The only tyrosine in the target, a PepSY domain-containing protein, sits on a β-strand at a site where strands and helices present a mix of hydrophobic and charged side chains. The binder is an 84-residue miniprotein with three helices. All structures here are models, and every verdict on binding is a prediction drawn from them, with nothing measured.

Target sequence: MRVTRLPLLALLAALSLGSPALAGDADHQRARKAVAKGEALPLDVMLQRLAKVAPGEVIDIEFERERGRWVYEFKVLQPDGAIREVEMDAKTAQVLEIEIERP

Starting binder sequence: MEERRRAREEFFREFKRRYRRVLARLREELKAIDDEEIRRRAEELVDEAERLLREFWGDADFIFLFFAILRRVRRLIERWRARQ

Each round mutates the baseline, meaning the best binder so far, and is compared with it.

Round 1 tries D61W/L70I on helix 3, where the binder's Asp61 forms a salt bridge with target Arg32 and Leu70 has no steady partner. The variant looks like a worse binder in the model and is dropped. The tryptophan lies against target His28 and Arg32 in a shifted pose. Losing the charge pair may be the cost, though neither mutation is tested alone.

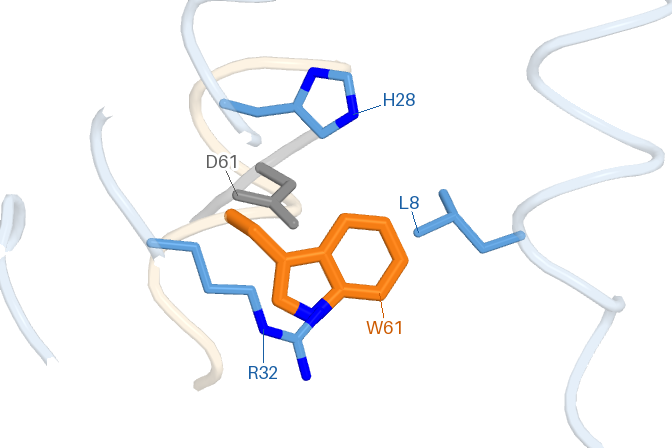
D61W near target His28 and Arg32, with the old side chain gray, the new one orange and target residues blue. The close-ups each come from a single predicted structure, whose polar contacts are dashed; the text follows the consensus of the predictions, so the two can differ.

Round 2 makes F62L/F67K, also on helix 3. The binder's Phe62 rests on target Leu8 and Leu11, and its Phe67 on strand residues Val58 and Ile61. With both mutations, the binder is expected to bind less tightly. In a different pose, the leucine only grazes target Leu8, while the lysine pairs with target Asp60 and Glu62 and hydrogen-bonds to the Ile61 backbone. These polar contacts apparently do not repay the lost hydrophobic packing.

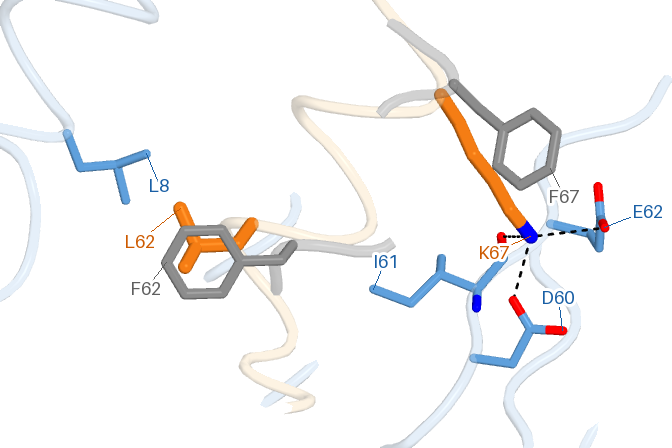
F62L/F67K near target Leu8, Asp60, Ile61 and Glu62, with the old binder laid onto the new pose.

Round 3 combines R8H/Y19I/F64K/L70A. On helix 1, the binder's Arg8 pairs with target Asp44 and its Tyr19 hydrogen-bonds to the target's Val58 backbone. On helix 3, Leu70 has no steady contact, while Phe64 fills a pocket of target Asp27, His28, Ala31, Leu43, Phe63 and Tyr72. Predicted affinity is far lower, and no reliable pose emerges. Burying a lysine in that pocket is a plausible cause, but the other mutations may contribute.

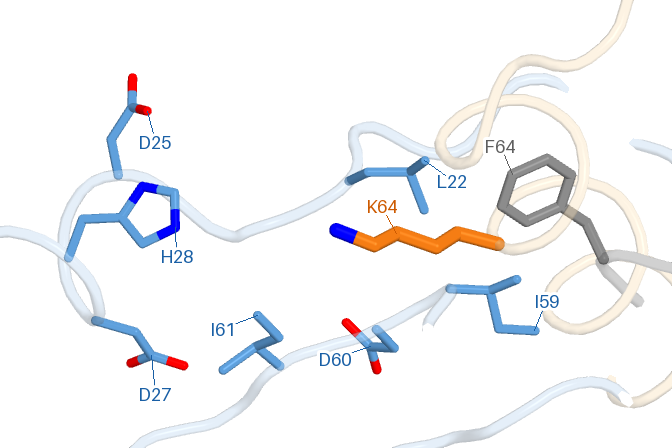
F64K with target Asp27, His28 and Ile61.

Round 4 tests F67K alone, removing the ring that covers target Val58 and Ile61. This lowers predicted affinity sharply and leaves the binder without a dependable placement. A charged side chain probably suits this hydrophobic patch poorly, although the contacts do not explain why the loss is milder alongside F62L.

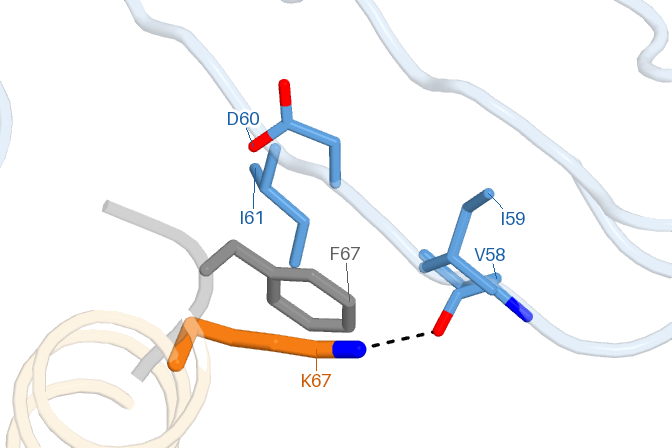
F67K beside target Val58 through Ile61.

Round 5 replaces the same ring over target Val58 and Ile61 with a small amide, F67N. Against the baseline, modelled binding is weaker. The asparagine touches target Asp60 and Ile61 and hydrogen-bonds to the latter's backbone, but leaves Val58, and the binder's Arg74 loses its salt bridge to target Asp60. One hydrogen bond seems a poor exchange for nonpolar cover.

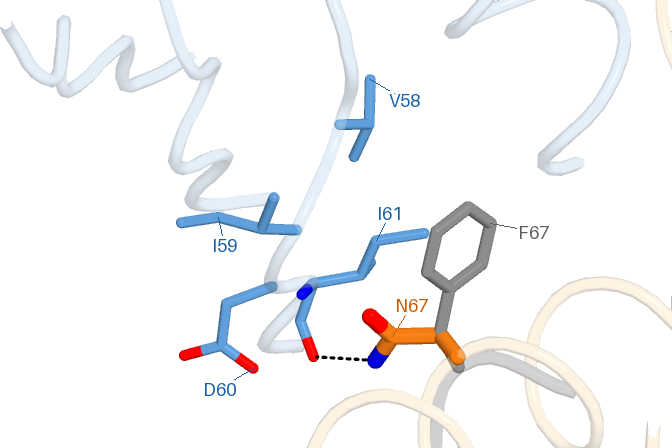
F67N beside target Val58 through Ile61.

Round 6 tries R8D/L52F/F64M/F67R. It alters the binder's salt bridge to target Asp44, the helix 2 leucine touching target Leu15, and the rings in the pocket and on the strand. The set is predicted to weaken binding greatly, and yields no trustworthy pose. An aspartate facing target Asp44 could repel it, and arginine at 67 may share lysine's difficulty, but the effects cannot be separated.

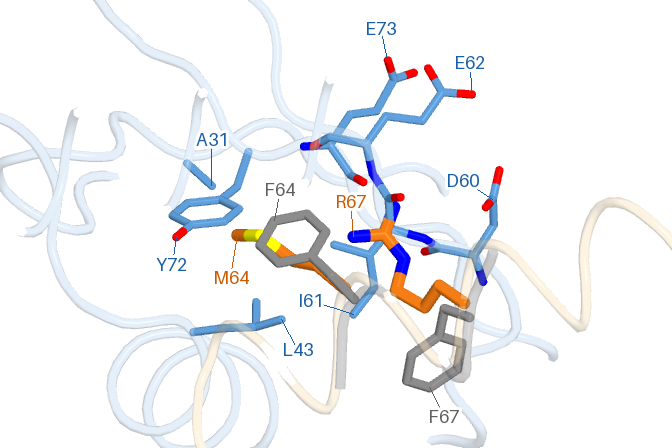
F64M/F67R near target Ala31, Leu43, Asp60 and Ile61, with the variant laid onto the earlier design's pose.

Round 7 makes F62G, removing the side chain that lies on target Leu8 and Leu11. In the model it looks like neither a better nor a worse binder, and it is not adopted. The glycine makes no steady contact and the pose shifts. The ring appears dispensable, which points to F67K as the likelier liability in round 2.

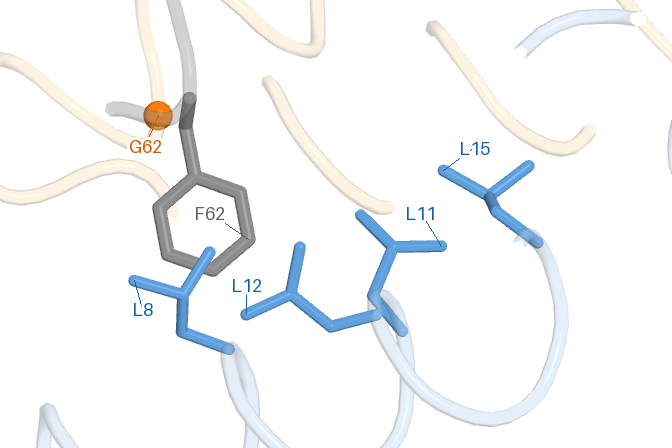
F62G near target Leu8, Leu11, Leu12 and Leu15.

Round 8 pairs F11L/R54K. The binder's Phe11, on helix 1, sits against target Leu47 and Gln48, while Arg54 on helix 2 has no regular partner. The binder is now expected to bind much less tightly. In a shifted pose, the new leucine touches target Asp44 and Gln48 but misses Leu47. Since the lysine also makes no steady contact, the loss of the ring is the likelier cause.

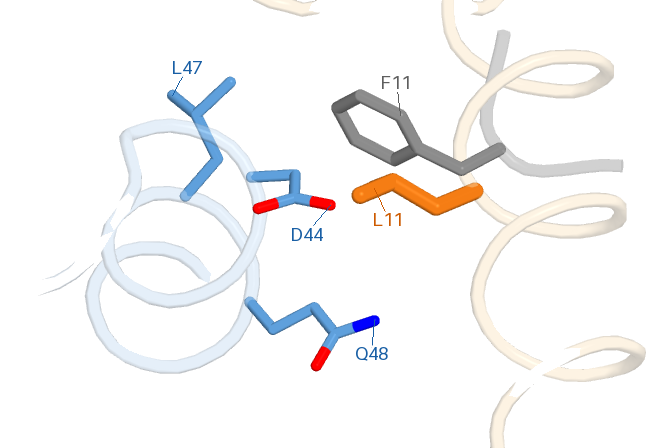
F11L beside target Asp44, Leu47 and Gln48.

Round 9 makes F64H, changing the ring in the pocket around target His28, Leu43 and Tyr72. Predicted affinity is higher, and this variant becomes the baseline. The histidine keeps contact with target His28, Ala31, Leu43 and Tyr72, gives up Asp27 and Phe63, and adds a hydrogen bond to Tyr72. A flat ring with a polar edge may suit this partly polar pocket. The pose also shifts, so the hydrogen bond may not be the whole reason.

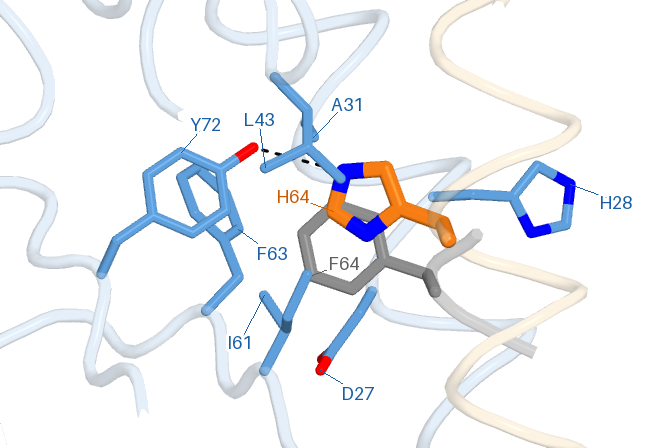
F64H among target Asp27, His28, Ala31, Leu43, Phe63 and Tyr72.

Round 10 tries F67I/R74Y on helix 3. The binder's Phe67 now covers target Val58, Ile59 and Ile61, and its Arg74 pairs with target Asp60 and hydrogen-bonds to the Ile59 backbone. The mutations leave predicted affinity about unchanged and are not kept. The isoleucine lies on target Asp60 and Ile61, while the tyrosine touches target Ile59 and hydrogen-bonds to Glu57. Both may be fair substitutes, or a gain may cancel a loss.

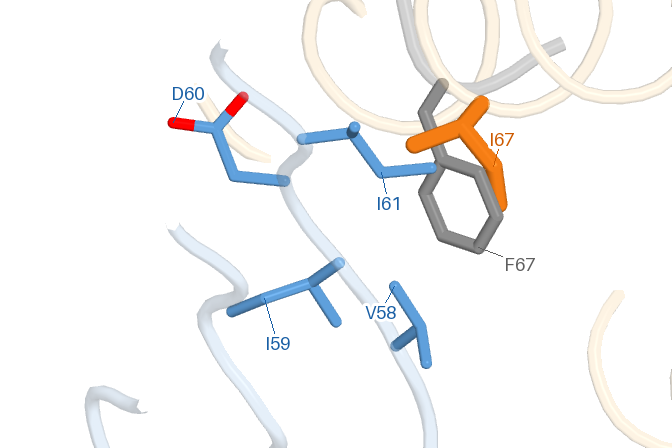
F67I beside target Val58 through Ile61.

Round 11 combines R18A/R25E/E48D/G58A. On helix 1, the binder's Arg18 hydrogen-bonds to the target's Gly56 backbone and its Arg25 pairs with target Glu57. Its Glu48 on helix 2 touches target Leu11, and its loop residue Gly58 has no steady contact. Relative to the baseline, computed binding is weaker. Both helix 1 links vanish, the new aspartate touches target Leu15, and the new loop alanine finds no partner. Losing the arginines, and placing an acid near target Glu57, plausibly explains the decline.

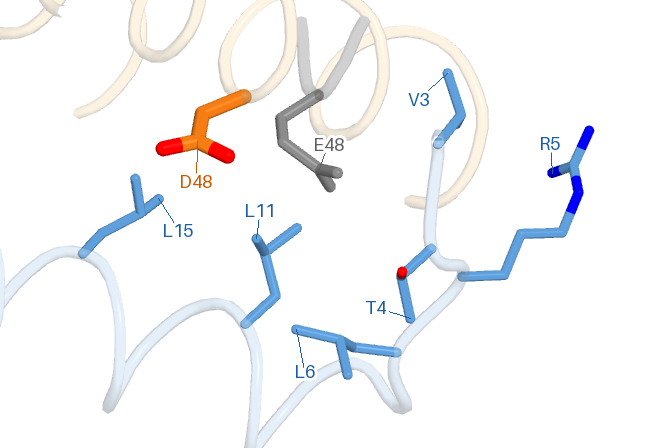
E48D near target Arg5, Leu6, Leu11 and Leu15.

Round 12 makes I63Q/F67L on helix 3. The binder's Ile63 nestles against target Leu43, Asp44 and Leu47, and Phe67 covers the strand at target Val58, Ile59 and Ile61. The pair is predicted to weaken binding severely. The glutamine hydrogen-bonds to the target's Asp44 backbone but leaves Leu43, while the leucine touches target Leu47, Val58 and Ile61. A polar amide probably fits badly between the target's leucines, though F67L may add to the loss.

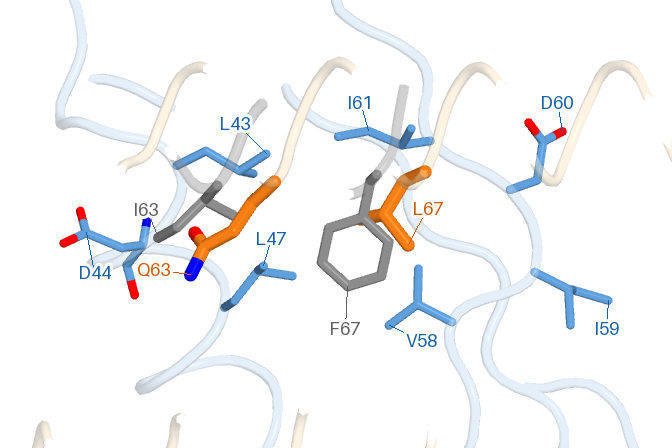
F67L/I63Q with target Leu43, Asp44, Leu47, Val58 and Ile61.

Round 13 tries F12Y/R51H/L52V/I63R. The binder's Phe12 on helix 1 touches target Asp44. On helix 2, its Arg51 has no steady partner and its Leu52 now touches target Leu8, while Ile63 sits on target Leu43, Asp44 and Leu47. The variant looks like a far worse binder, with no convincing modelled pose. A bulky, charged arginine on the leucine patch is the main suspect among the four.

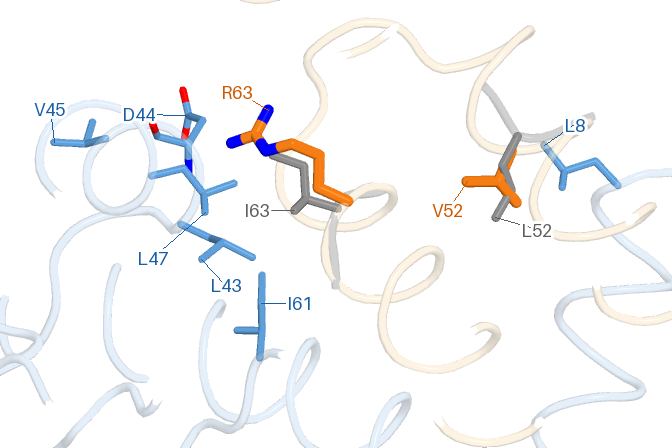
I63R/L52V near target Leu8, Leu43, Asp44 and Leu47, with the variant laid onto the earlier design's pose.

Round 14 makes F12N/R25K on helix 1, replacing the ring against target Asp44 and the arginine paired with target Glu57. The binder is expected to bind less tightly. Neither new side chain holds a steady contact, although lysine keeps the positive charge. Both may simply lack the reach of the residues they replace.

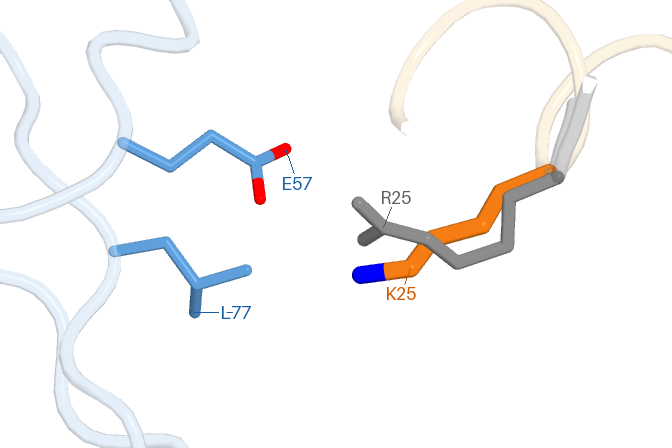
R25K with target Glu57 and Leu77.

Round 15 combines R8I/F12Y/R40Q/F67I. The binder's Arg8 and Phe12 both meet target Asp44, its Arg40 has no steady contact, and its Phe67 covers target Val58, Ile59 and Ile61. Predicted affinity is higher, and all four mutations join the baseline. The tyrosine keeps the contact with target Asp44 and adds a hydrogen bond to it. The binder's Ile8 only brushes target Gln48, its Gln40 finds no partner, and its Ile67 lies on target Asp60 and Ile61. In the shifted pose, binder Arg74 gains a salt bridge to target Glu57. The tyrosine hydroxyl is an appealing explanation, but the credit belongs to the set.

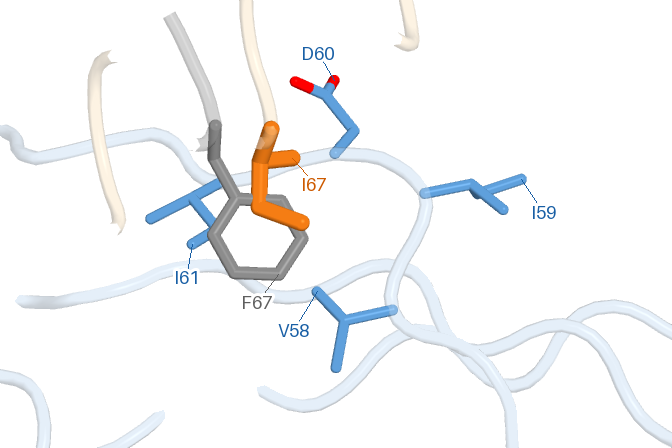
F67I beside target Val58 through Ile61.

Round 16 tries H64F/A68L on helix 3. The binder's His64 occupies the pocket and hydrogen-bonds to target Tyr72, while its Ala68 has no steady contact. The pair raises predicted affinity and is carried forward. The phenylalanine gives up target Tyr72 but touches Asp27, His28, Ala31, Leu43, Ile61 and Phe63, and the leucine lightly meets target Asp25 and Ile61. Since histidine is favored in round 9, the better ring may depend on its neighbors, now isoleucine at 67 and leucine at 68, or the leucine may supply the gain.

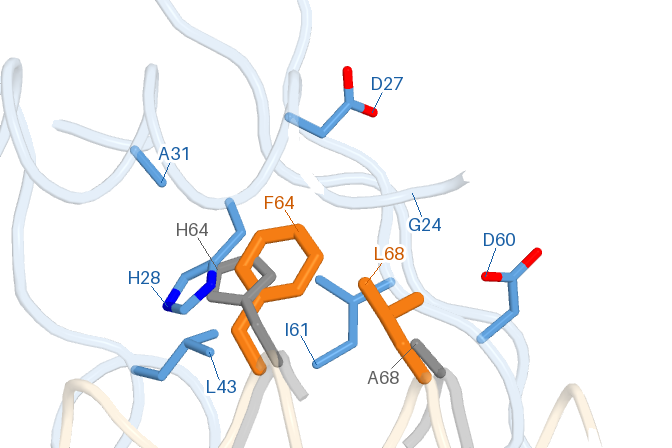
H64F/A68L near target Asp27, His28, Ala31, Leu43 and Ile61.

Round 17 tests I63Q alone, at the binder position touching target Leu43, Asp44 and Leu47. Compared with the baseline, predicted binding is weaker. The glutamine keeps target Asp44 and Leu47 but again loses Leu43, and binder Phe64 slips off target Phe63. This supports the inference that position 63 needs a hydrophobic side chain.

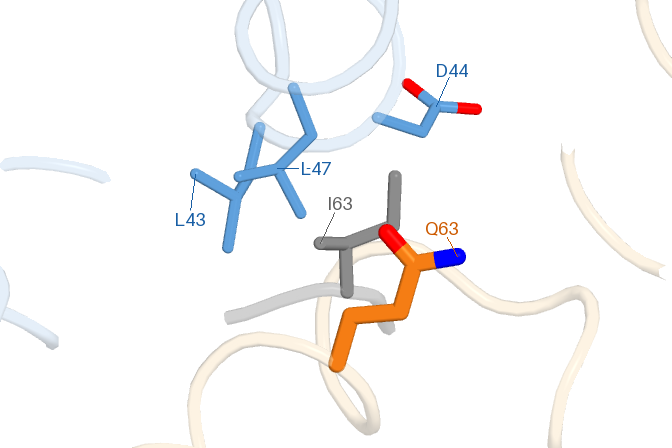
I63Q beside target Leu43, Asp44 and Leu47.

Round 18 makes A60S at the start of helix 3, where the binder's alanine touches target Asp44. It is predicted to leave binding about the same and is not kept. The serine holds the same contact without forming a hydrogen bond, so its hydroxyl seems to add little.

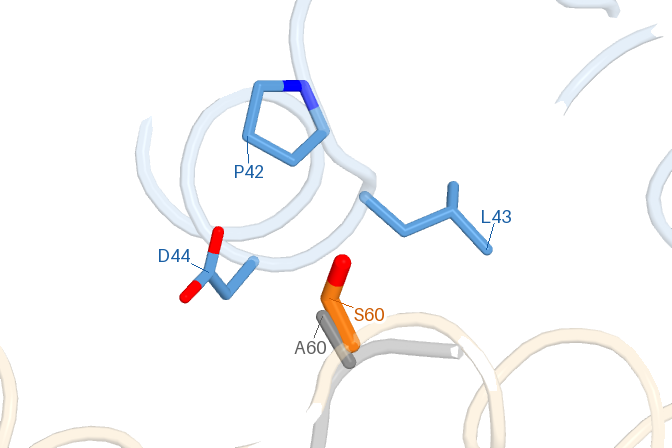
A60S beside target Pro42, Leu43 and Asp44.

Round 19 tries I8R, restoring the original helix 1 residue where isoleucine just brushes target Gln48. The variant looks like neither a better nor a worse binder in the model, and the baseline stands. The arginine only skims target Asp44 and does not rebuild the salt bridge, which suggests that position 8 is now peripheral.

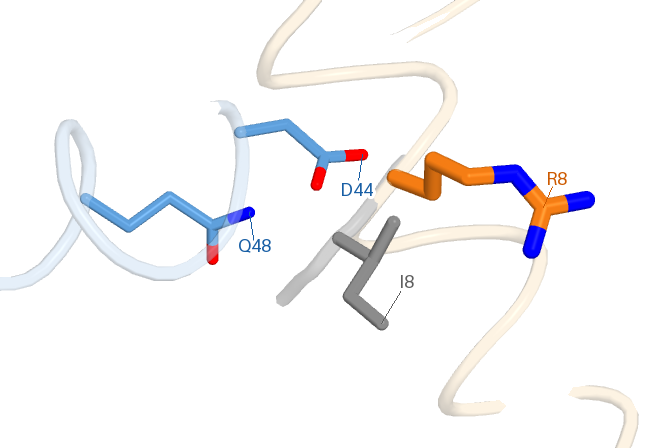
I8R near target Asp44 and Gln48.

The best design is the one from round 16, which carries R8I/F12Y/R40Q/F67I/A68L and has its original phenylalanine back at 64. It is predicted to bind far better than the starting binder, with a confidently modelled interface.

Final binder sequence: MEERRRAIEEFYREFKRRYRRVLARLREELKAIDDEEIRQRAEELVDEAERLLREFWGDADFIFLFILILRRVRRLIERWRARQ

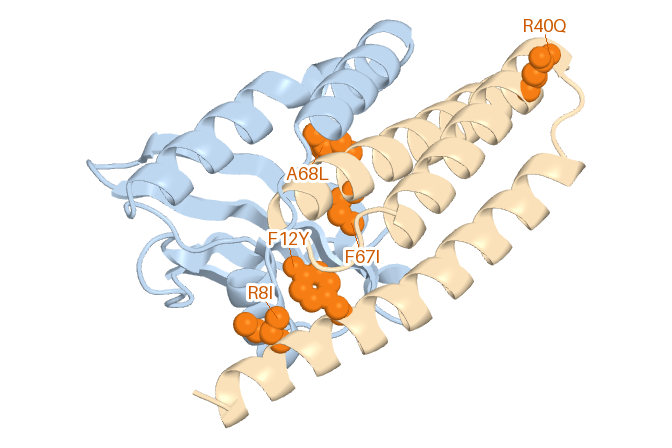
The final complex, with the target pale blue, the binder pale orange and side chains that differ from the start shown as orange spheres.

For this target, the predictions favor a hydrophobic center supplied by helices 1 and 3. Binder position 63 does best with a nonpolar residue such as isoleucine on target Leu43 and Leu47, and position 11 appears to need its phenylalanine against target Leu47. Position 64 suits a ring in the pocket by target His28, Ala31 and Leu43, either histidine or, with Leu68 alongside, phenylalanine. Position 67 takes phenylalanine or isoleucine over target Val58 and Ile61.

Around that center, the favored design offers hydrogen bonds and positive charge to the target's acids and exposed backbone. Binder Tyr12 meets target Asp44, binder Arg18 and Tyr19 reach the backbone of target Gly56 and Val58, binder Arg25 and Arg74 pair with target Glu57, and binder Arg71 pairs with target Asp60. Evidence for these is less direct, since none is tested alone. Binder positions 8, 60 and 62 tolerate the single mutations tried. The predictions argue most clearly against polar or charged side chains at 63 and 67, even ones that can hydrogen-bond, and more tentatively against lysine at 64, a smaller residue at 11, or replacing the arginine at 25.